# Mutations at the interface between a nanobody and a DRBM domain-containing protein

The binder covered a mostly β-strand surface on a DRBM domain-containing protein from *Peniophora* sp. CBMAI 1063. This surface included strand residues Q31, T33, I46, L48, Q52, V53 and H56, the loop residue G51 and the helix residue F72. All structures and binding effects described here came from computation rather than experiment.

Target sequence: MSSEYQEGIDYIMLLNNNLGRTRQLQGFQWQLTQNGPPNAPVHHAIALLNGQVIGHSEGKSRNAAKRRAAFFALVHLRHL

Starting nanobody (VHH) sequence: EVQLVESGGGLVQAGGSLRLSCVASGIGASLWLAAWYRQPPGNERDWVATIIGDTTNYADSVKGRFTVSRDNAKNTLYLQMNSLEPEDTATYYCWDPIKRIWGQGTLVTVSS

Structure prediction before any mutation:
């Protein structure tokens, strides 16, 4: 029942806590990019674990993309 | 609609080489962010390699033997597989994490 994205949940914090608890932080990294026109940029957040993409999302801001990508990463890790 | 089509699989002896291709087609098709996965018989799909722009990453089991490259003009992703081992036997899949689509797969069989 908690597999749906919910506004107000700090998925970035939850992901960091999970990776720390499972000792995977050293292998984890964000790759953040931006494209689109300057007046309507599209932000991409890519969650990588040991080089594998475990979550990706787009967003109107860097943090919006990261929050949603973190949600998908938690689903991949089977914690949501 | 975007499609990914893998090719180049086949039967090869241990120690041999194969080059797999993944062609992306359709409006908006892109392989800027892409990955190779493989599924050994009777097992789950395992990550093999990722490409993001010009940066590549590999699973430890294939590092040094497999190389990913991309030809943007042909919208084609390649997986060069050298020093193949029987444990590399699997169906190999191309994956687009942005659009969340898989290719149909291409079978690689490595005989001892």
């Amino acid at each position: 029942m908690s597999s749906e994205y919910q506004e107000g949940i700090d998925y970035i914090m939850l992901l960091n806590n999970n990776l720390g608890r499972t000792r995977q932080l050293q292998g984890f990294q964000w790759q953040l990019t931006q494209n689109g026109p300057p007046n309507a940029p599209v932000h991409h957040a890519i969650a990588l674990l040991n080089g594998q993409v475990i979550g990706h999302s787009e967003g109107k801001s860097r943090n919006a993309a990261k929050r949603r990508a973190a949600f998908f990463a938690l689903v991949h890790l089977r914690h949501l | 609609e975007v499609q990914l089509v893998e090719s180049g699989g086949g039967l090869v002896q241990a120690g041999g080489s194969l080059r797999l291709s993944c062609v992306a087609s359709g409006i908006g098709a892109s392989l800027w962010l892409a990955a190779w996965y493989r599924q050994p018989p009777g097992n789950e799909r395992d990550w093999v390699a990722t490409i993001i722009g010009d940066t590549t990453n590999y699973a430890d089991s294939v590092k040094g033997r497999f190389t990913v490259s991309r030809d943007n003009a042909k919208n084609t992703l390649y997986l060069q597989m050298n020093s193949l081992e029987p444990e590399d036997t699997a169906t190999y899949y191309c994956w687009d994490p942005i659009k969340r689509i898989w290719g149909q797969g291409t079978l690689v069989t490595v005989s001892s």

Residues were numbered sequentially along each chain, not by an antibody scheme. The binder initially made contact through CDR1 (W32, L33), CDR2 (T50, I52, N57), CDR3 (including I98 and R100) and the framework (Y37, W47). Each mutant was made from, and compared with, the current lead, beginning with the starting design.

## N57H

Binder N57, in CDR2, rested against target G51. Replacing it with histidine gave a predicted gain, and the mutant became the current lead. H57 kept the G51 contact, while binder I52 lost touch with target I46. The flat ring may have covered the exposed glycine better, although the contacts alone did not explain the gain.

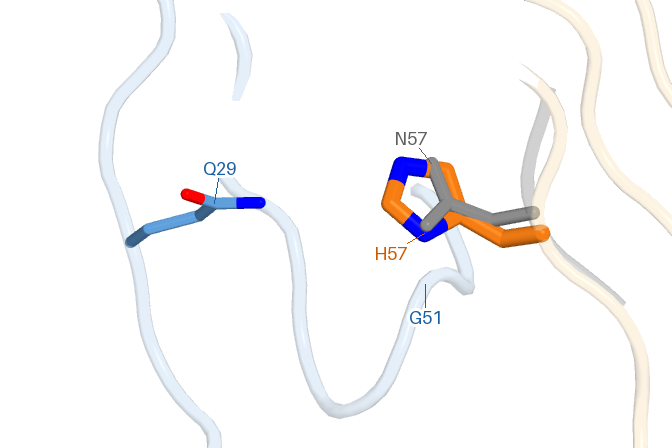
N57H near target Q29 and G51, with the old side chain in gray, the new one in orange and target residues in blue. In every panel, a dashed line is a polar contact in that particular model; only those that persist from model to model count as bonds in the text.

## I98L

In CDR3, binder I98 packed against target H56. Its isomer leucine brought a predicted loss. The complex could not be modelled reliably, so any reason is tentative, but branching farther from the backbone may have fitted this spot poorly.

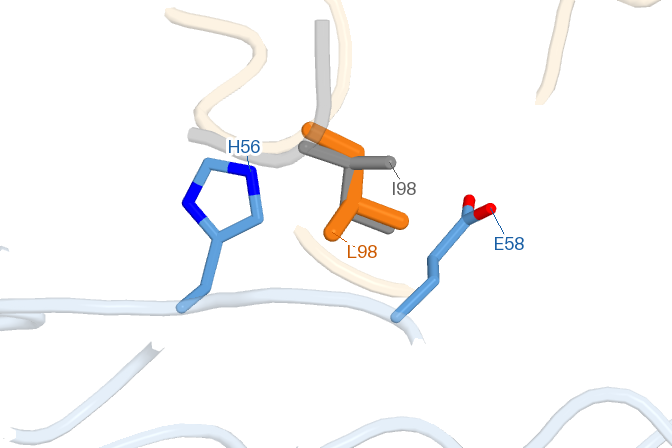
I98L with target H56 and E58.

## I52V

Binder I52, in CDR2, touched target Q31 and L48. Shortening it to valine left predicted binding about the same, and the mutation was not kept. V52 retained only Q31. Binder L33 and W47 picked up target H56 and N50, respectively, while binder R100 lost its backbone hydrogen bond; these shifts may have offset one another.

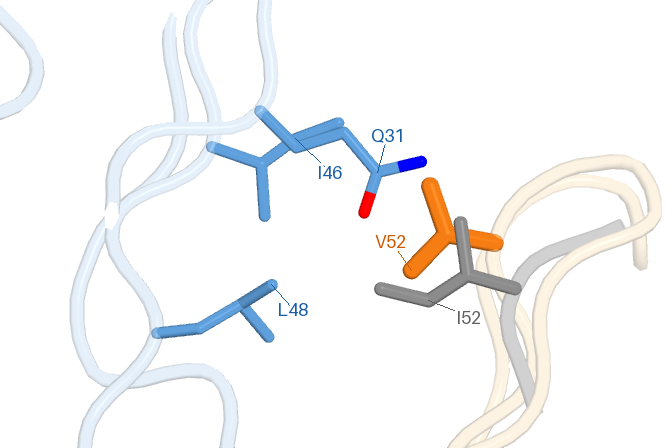
I52V with target Q31, I46 and L48.

## R100K

Binder R100, in CDR3, hydrogen-bonded to the backbone of target H56 and lay against target F72. Lysine made little predicted difference, so arginine stayed. K100 reproduced both contacts, suggesting that either long, positively charged side chain could serve.

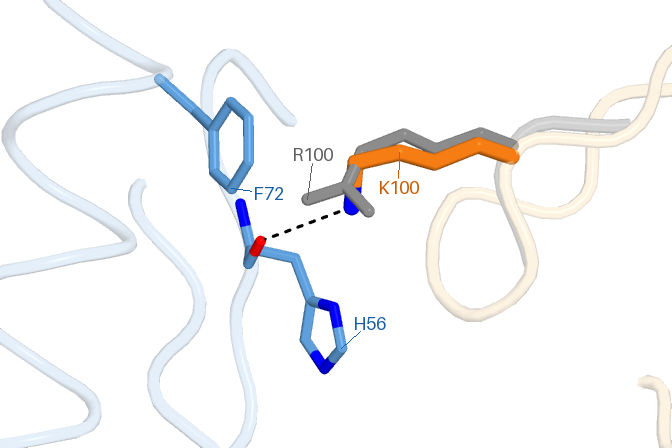
R100K with target H56 and F72.

## I98A

Binder I98, which contacted target H56, was next trimmed to alanine. A predicted gain made this mutant the current lead. A98 still reached H56, and binder L33 and I52 gained contacts with target H56 and I46, respectively, although binder R100 lost its hydrogen bond. Less bulk may have let neighbouring residues settle onto the strands.

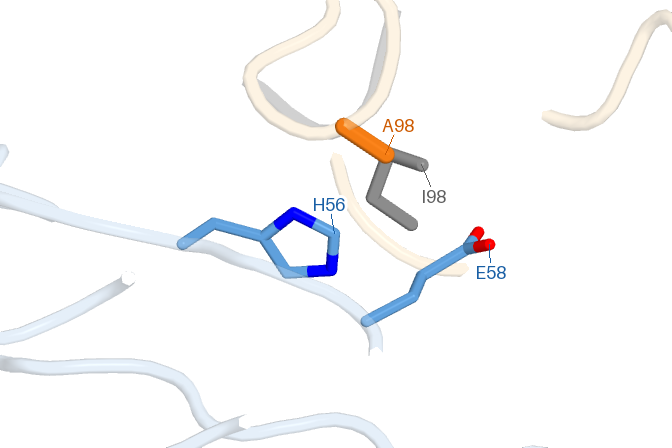
I98A with target H56 and E58.

## I52T

Binder I52 now lay against target Q31, I46 and L48. The outcome with threonine was a predicted loss. T52 hydrogen-bonded to Q31 but left both aliphatic residues, and the polar bond apparently did not make up for the nonpolar packing.

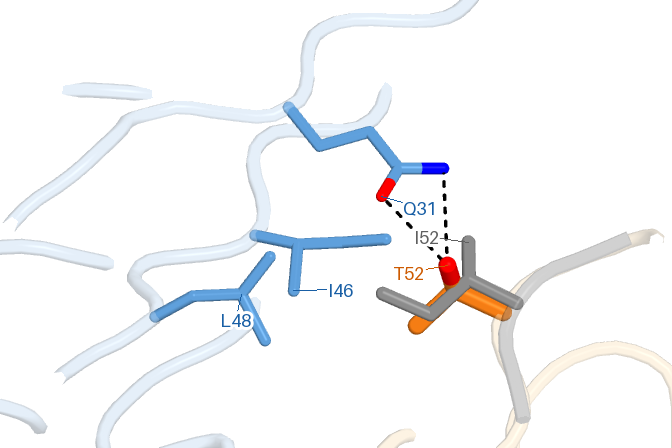
I52T with target Q31, I46 and L48.

## W32S

Binder W32, in CDR1, covered target T33 and I46. Serine produced a large predicted loss. No dependable binding geometry emerged, consistent with the broad indole ring helping to anchor the binder.

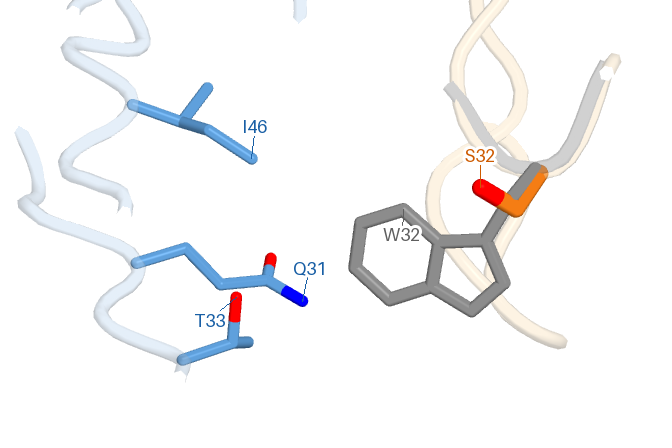
W32S, laid onto the earlier design's pose, with target Q31, T33 and I46.

## W32L

The same tryptophan, over target T33 and I46, was changed to leucine. This too caused a predicted loss. L32 made no persistent contact with the target, so hydrophobicity without the ring's reach seemed insufficient.

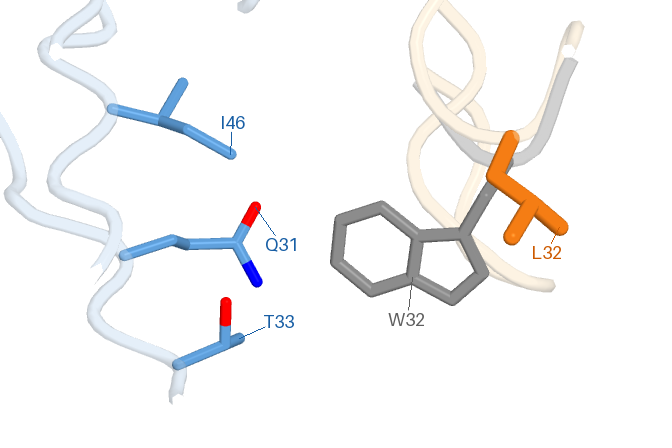
W32L with target Q31, T33 and I46.

## P97A

Binder P97, in CDR3, sat against target V53. Alanine yielded a predicted gain and was carried into the current lead. A97 kept V53, binder R100 recovered its hydrogen bond, and binder W32 traded target T33 for H44, while binder A98 largely withdrew from target H56. Removing proline's backbone constraint may have let the loop adjust.

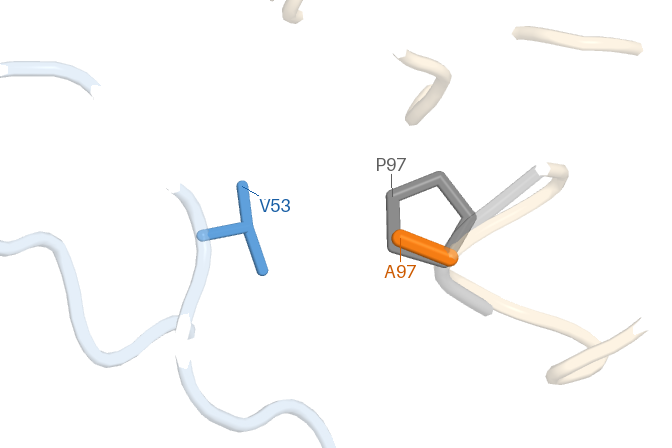
P97A with target V53.

## R100I

Binder R100, again bonded to the target H56 backbone and touching target F72, was replaced by isoleucine. A predicted loss followed. I100 had no stable partner, and binder A97 left target V53. Unlike lysine, isoleucine lacks a hydrogen-bond donor and a long reach, which probably accounted for the difference.

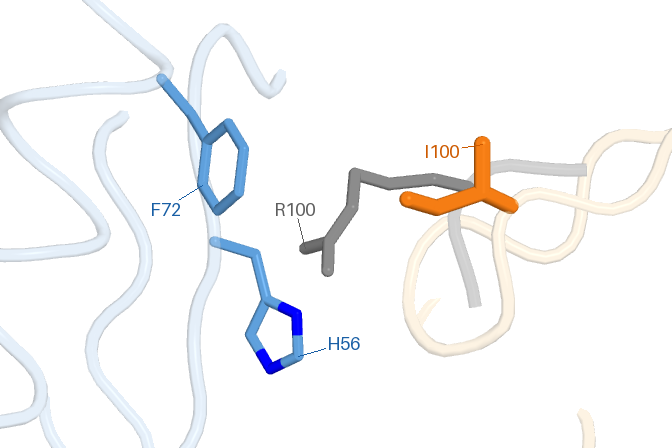
R100I with target H56 and F72.

## T50K

Binder T50, in CDR2, formed a hydrogen bond to the backbone of target G51. With lysine, the predicted loss was large. The binder's placement became uncertain; a long, charged side chain may have been unable to fit where the short hydroxyl had met the loop.

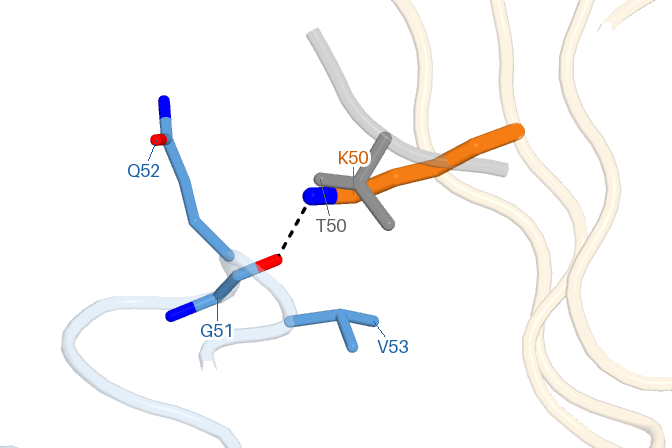
T50K with target G51, Q52 and V53.

## I52L/A98V

Binder I52 contacted target I46 and L48, while binder A98 only grazed target H56. Together, leucine and valine gave a predicted gain, and both entered the current lead. L52 shifted to target Q31, and V98 packed against H56. Binder W32 regained target T33, and binder L33 and W95 took over target V53 from A97. This repacking may have underlain the gain, which could not be assigned to either mutation alone.

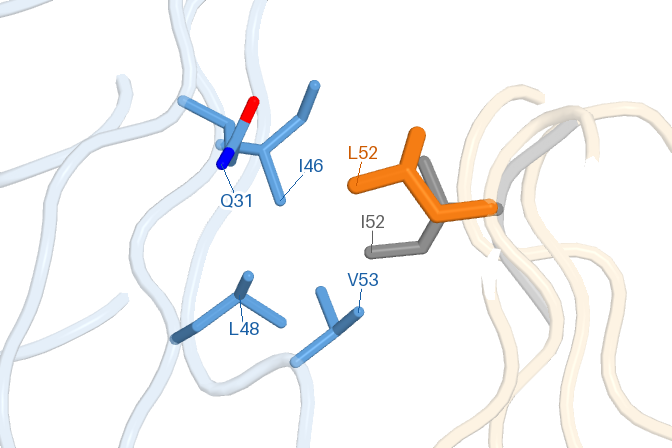
I52L with target Q31, I46, L48 and V53.

## L33E

Binder L33, in CDR1, spanned target I46, V53 and H56. Glutamate led to a large predicted loss. E33 kept I46 and hydrogen-bonded to H56, and binder L52 gained target I46, L48 and V53, but binder W32 lost all its target contacts. A charge on this largely nonpolar patch probably disturbed the seating of CDR1.

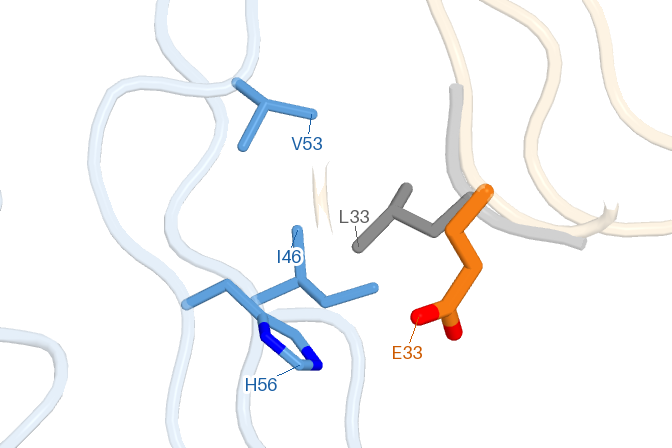
L33E with target I46, V53 and H56.

## L33Q/T50P

Glutamine replaced binder L33, over target I46, V53 and H56, and proline replaced binder T50, which bonded to target G51. The pair incurred a large predicted loss. No reliable complex was obtained. Added polarity at 33 or the missing hydroxyl at 50 could have been responsible, but their effects were not separable.

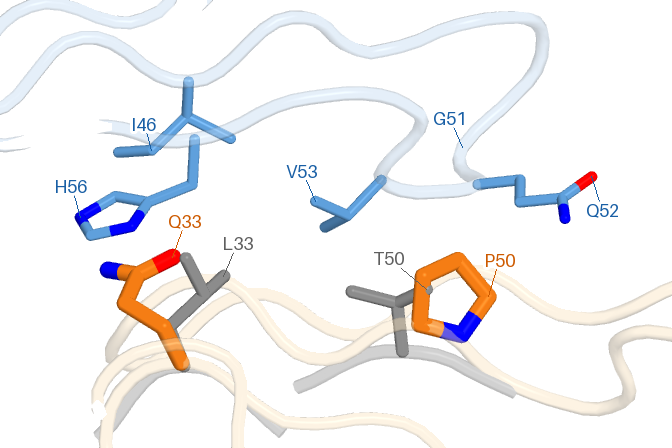
L33Q/T50P, laid onto the earlier design's pose, with target I46, G51, Q52, V53 and H56.

## L52H

Binder L52 leaned on target Q31. Introducing histidine resulted in a large predicted loss. H52 still touched Q31, and only the contact between binder W32 and target T33 disappeared, too little to explain the size of the effect. As with threonine, polarity near target I46 and L48 may have been unfavorable.

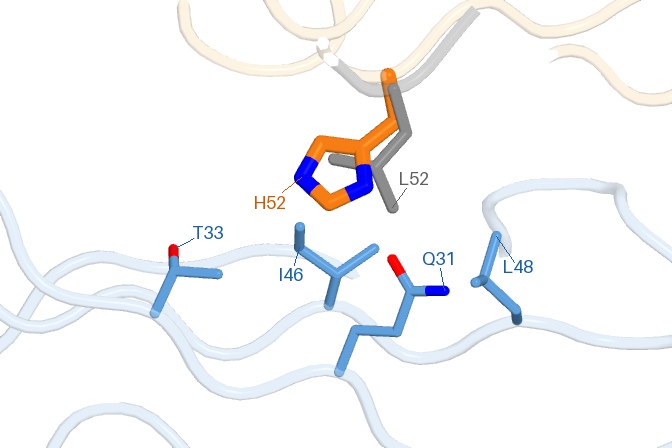
L52H with target Q31, T33, I46 and L48.

## T50V/V98A

Binder T50, bonded to target G51, became valine, and binder V98, against target H56, returned to alanine. This combination showed a large predicted loss. The model gave no trustworthy placement. Valine resembles threonine but lacks its hydroxyl, and alanine had been tolerated at 98 earlier, so suspicion fell on T50V, though it was not tested alone.

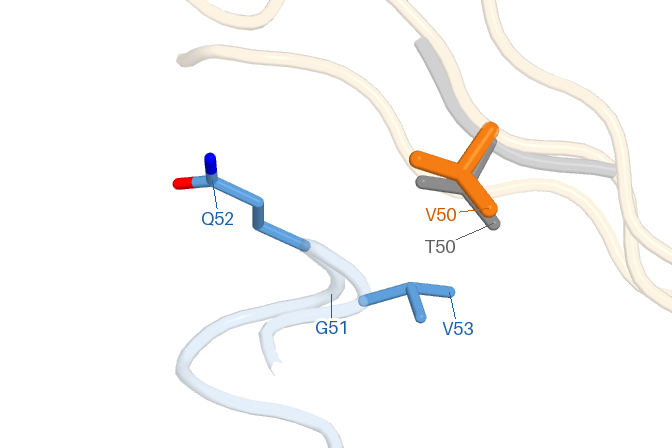
T50V, laid onto the earlier design's pose, with target G51, Q52 and V53.

## V98H

Binder V98, whose partner was target H56, was changed to histidine. The predicted loss was large. H98 kept H56 and added packing and a hydrogen bond with target E58, but binder W32 lost target H44 and I46. The bigger side chain may have won its contacts at the tryptophan's expense.

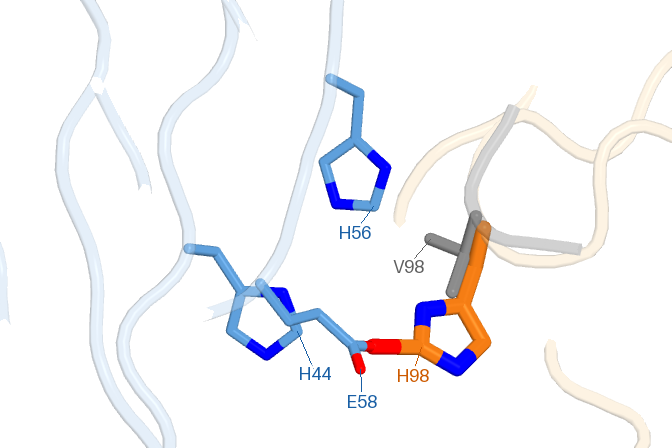
V98H with target H44, H56 and E58.

## V98Q

Glutamine was also placed at binder position 98, where valine touched target H56. It likewise gave a large predicted loss. Q98 retained H56, while binder W32 lost target H44. This modest change did not fully explain the result, but it fitted a preference for compact, nonpolar residues here.

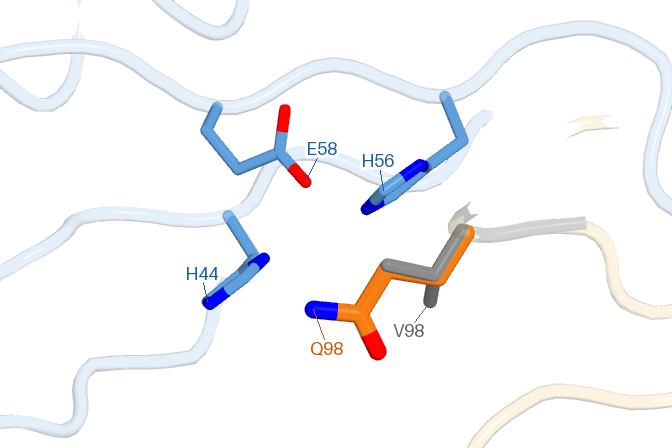
V98Q with target H44, H56 and E58.

## What the predictions favor

The best design was the I52L/A98V mutant, which differed from the start by I52L/N57H/P97A/I98V. It showed a large predicted gain over the starting design, and its interface was modelled with confidence.

Final sequence: EVQLVESGGGLVQAGGSLRLSCVASGIGASLWLAAWYRQPPGNERDWVATILGDTTHYADSVKGRFTVSRDNAKNTLYLQMNSLEPEDTATYYCWDAVKRIWGQGTLVTVSS

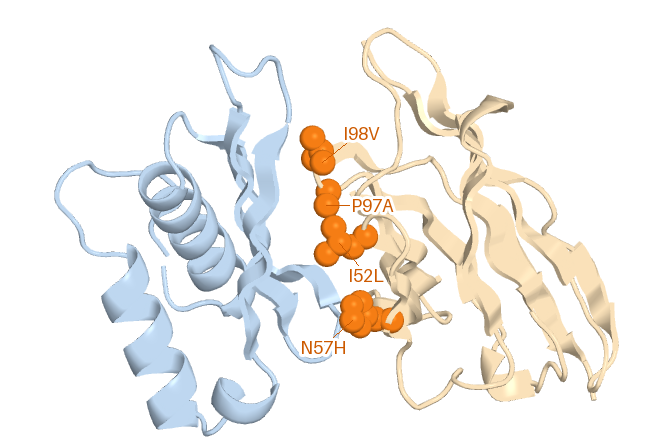
The final complex, with the target in pale blue, the binder in pale orange and side chains that differ from the start as orange spheres.

The predictions favored nonpolar cover of the target's strands: a broad tryptophan at binder position 32 over target T33, H44 and I46, and leucine at 33 over target I46, V53 and H56. Binder position 52 suited an aliphatic residue, and 98 a small nonpolar one beside target H56. Histidine was preferred to asparagine at 57, and alanine to proline at 97.

Two hydrogen bonds to the target backbone appeared worth keeping: binder T50 to G51, and a long basic residue at binder position 100 to H56. In the final model, binder Y37 also hydrogen-bonded to target Q52, binder E44 formed a salt bridge with target R78, and binder W47 and W95 supplied packing, but none of these was varied.

The predictions disfavored shrinking binder W32, replacing T50, putting isoleucine at 100, and introducing polar or charged side chains at 33, 52 or 98, even when these formed new hydrogen bonds.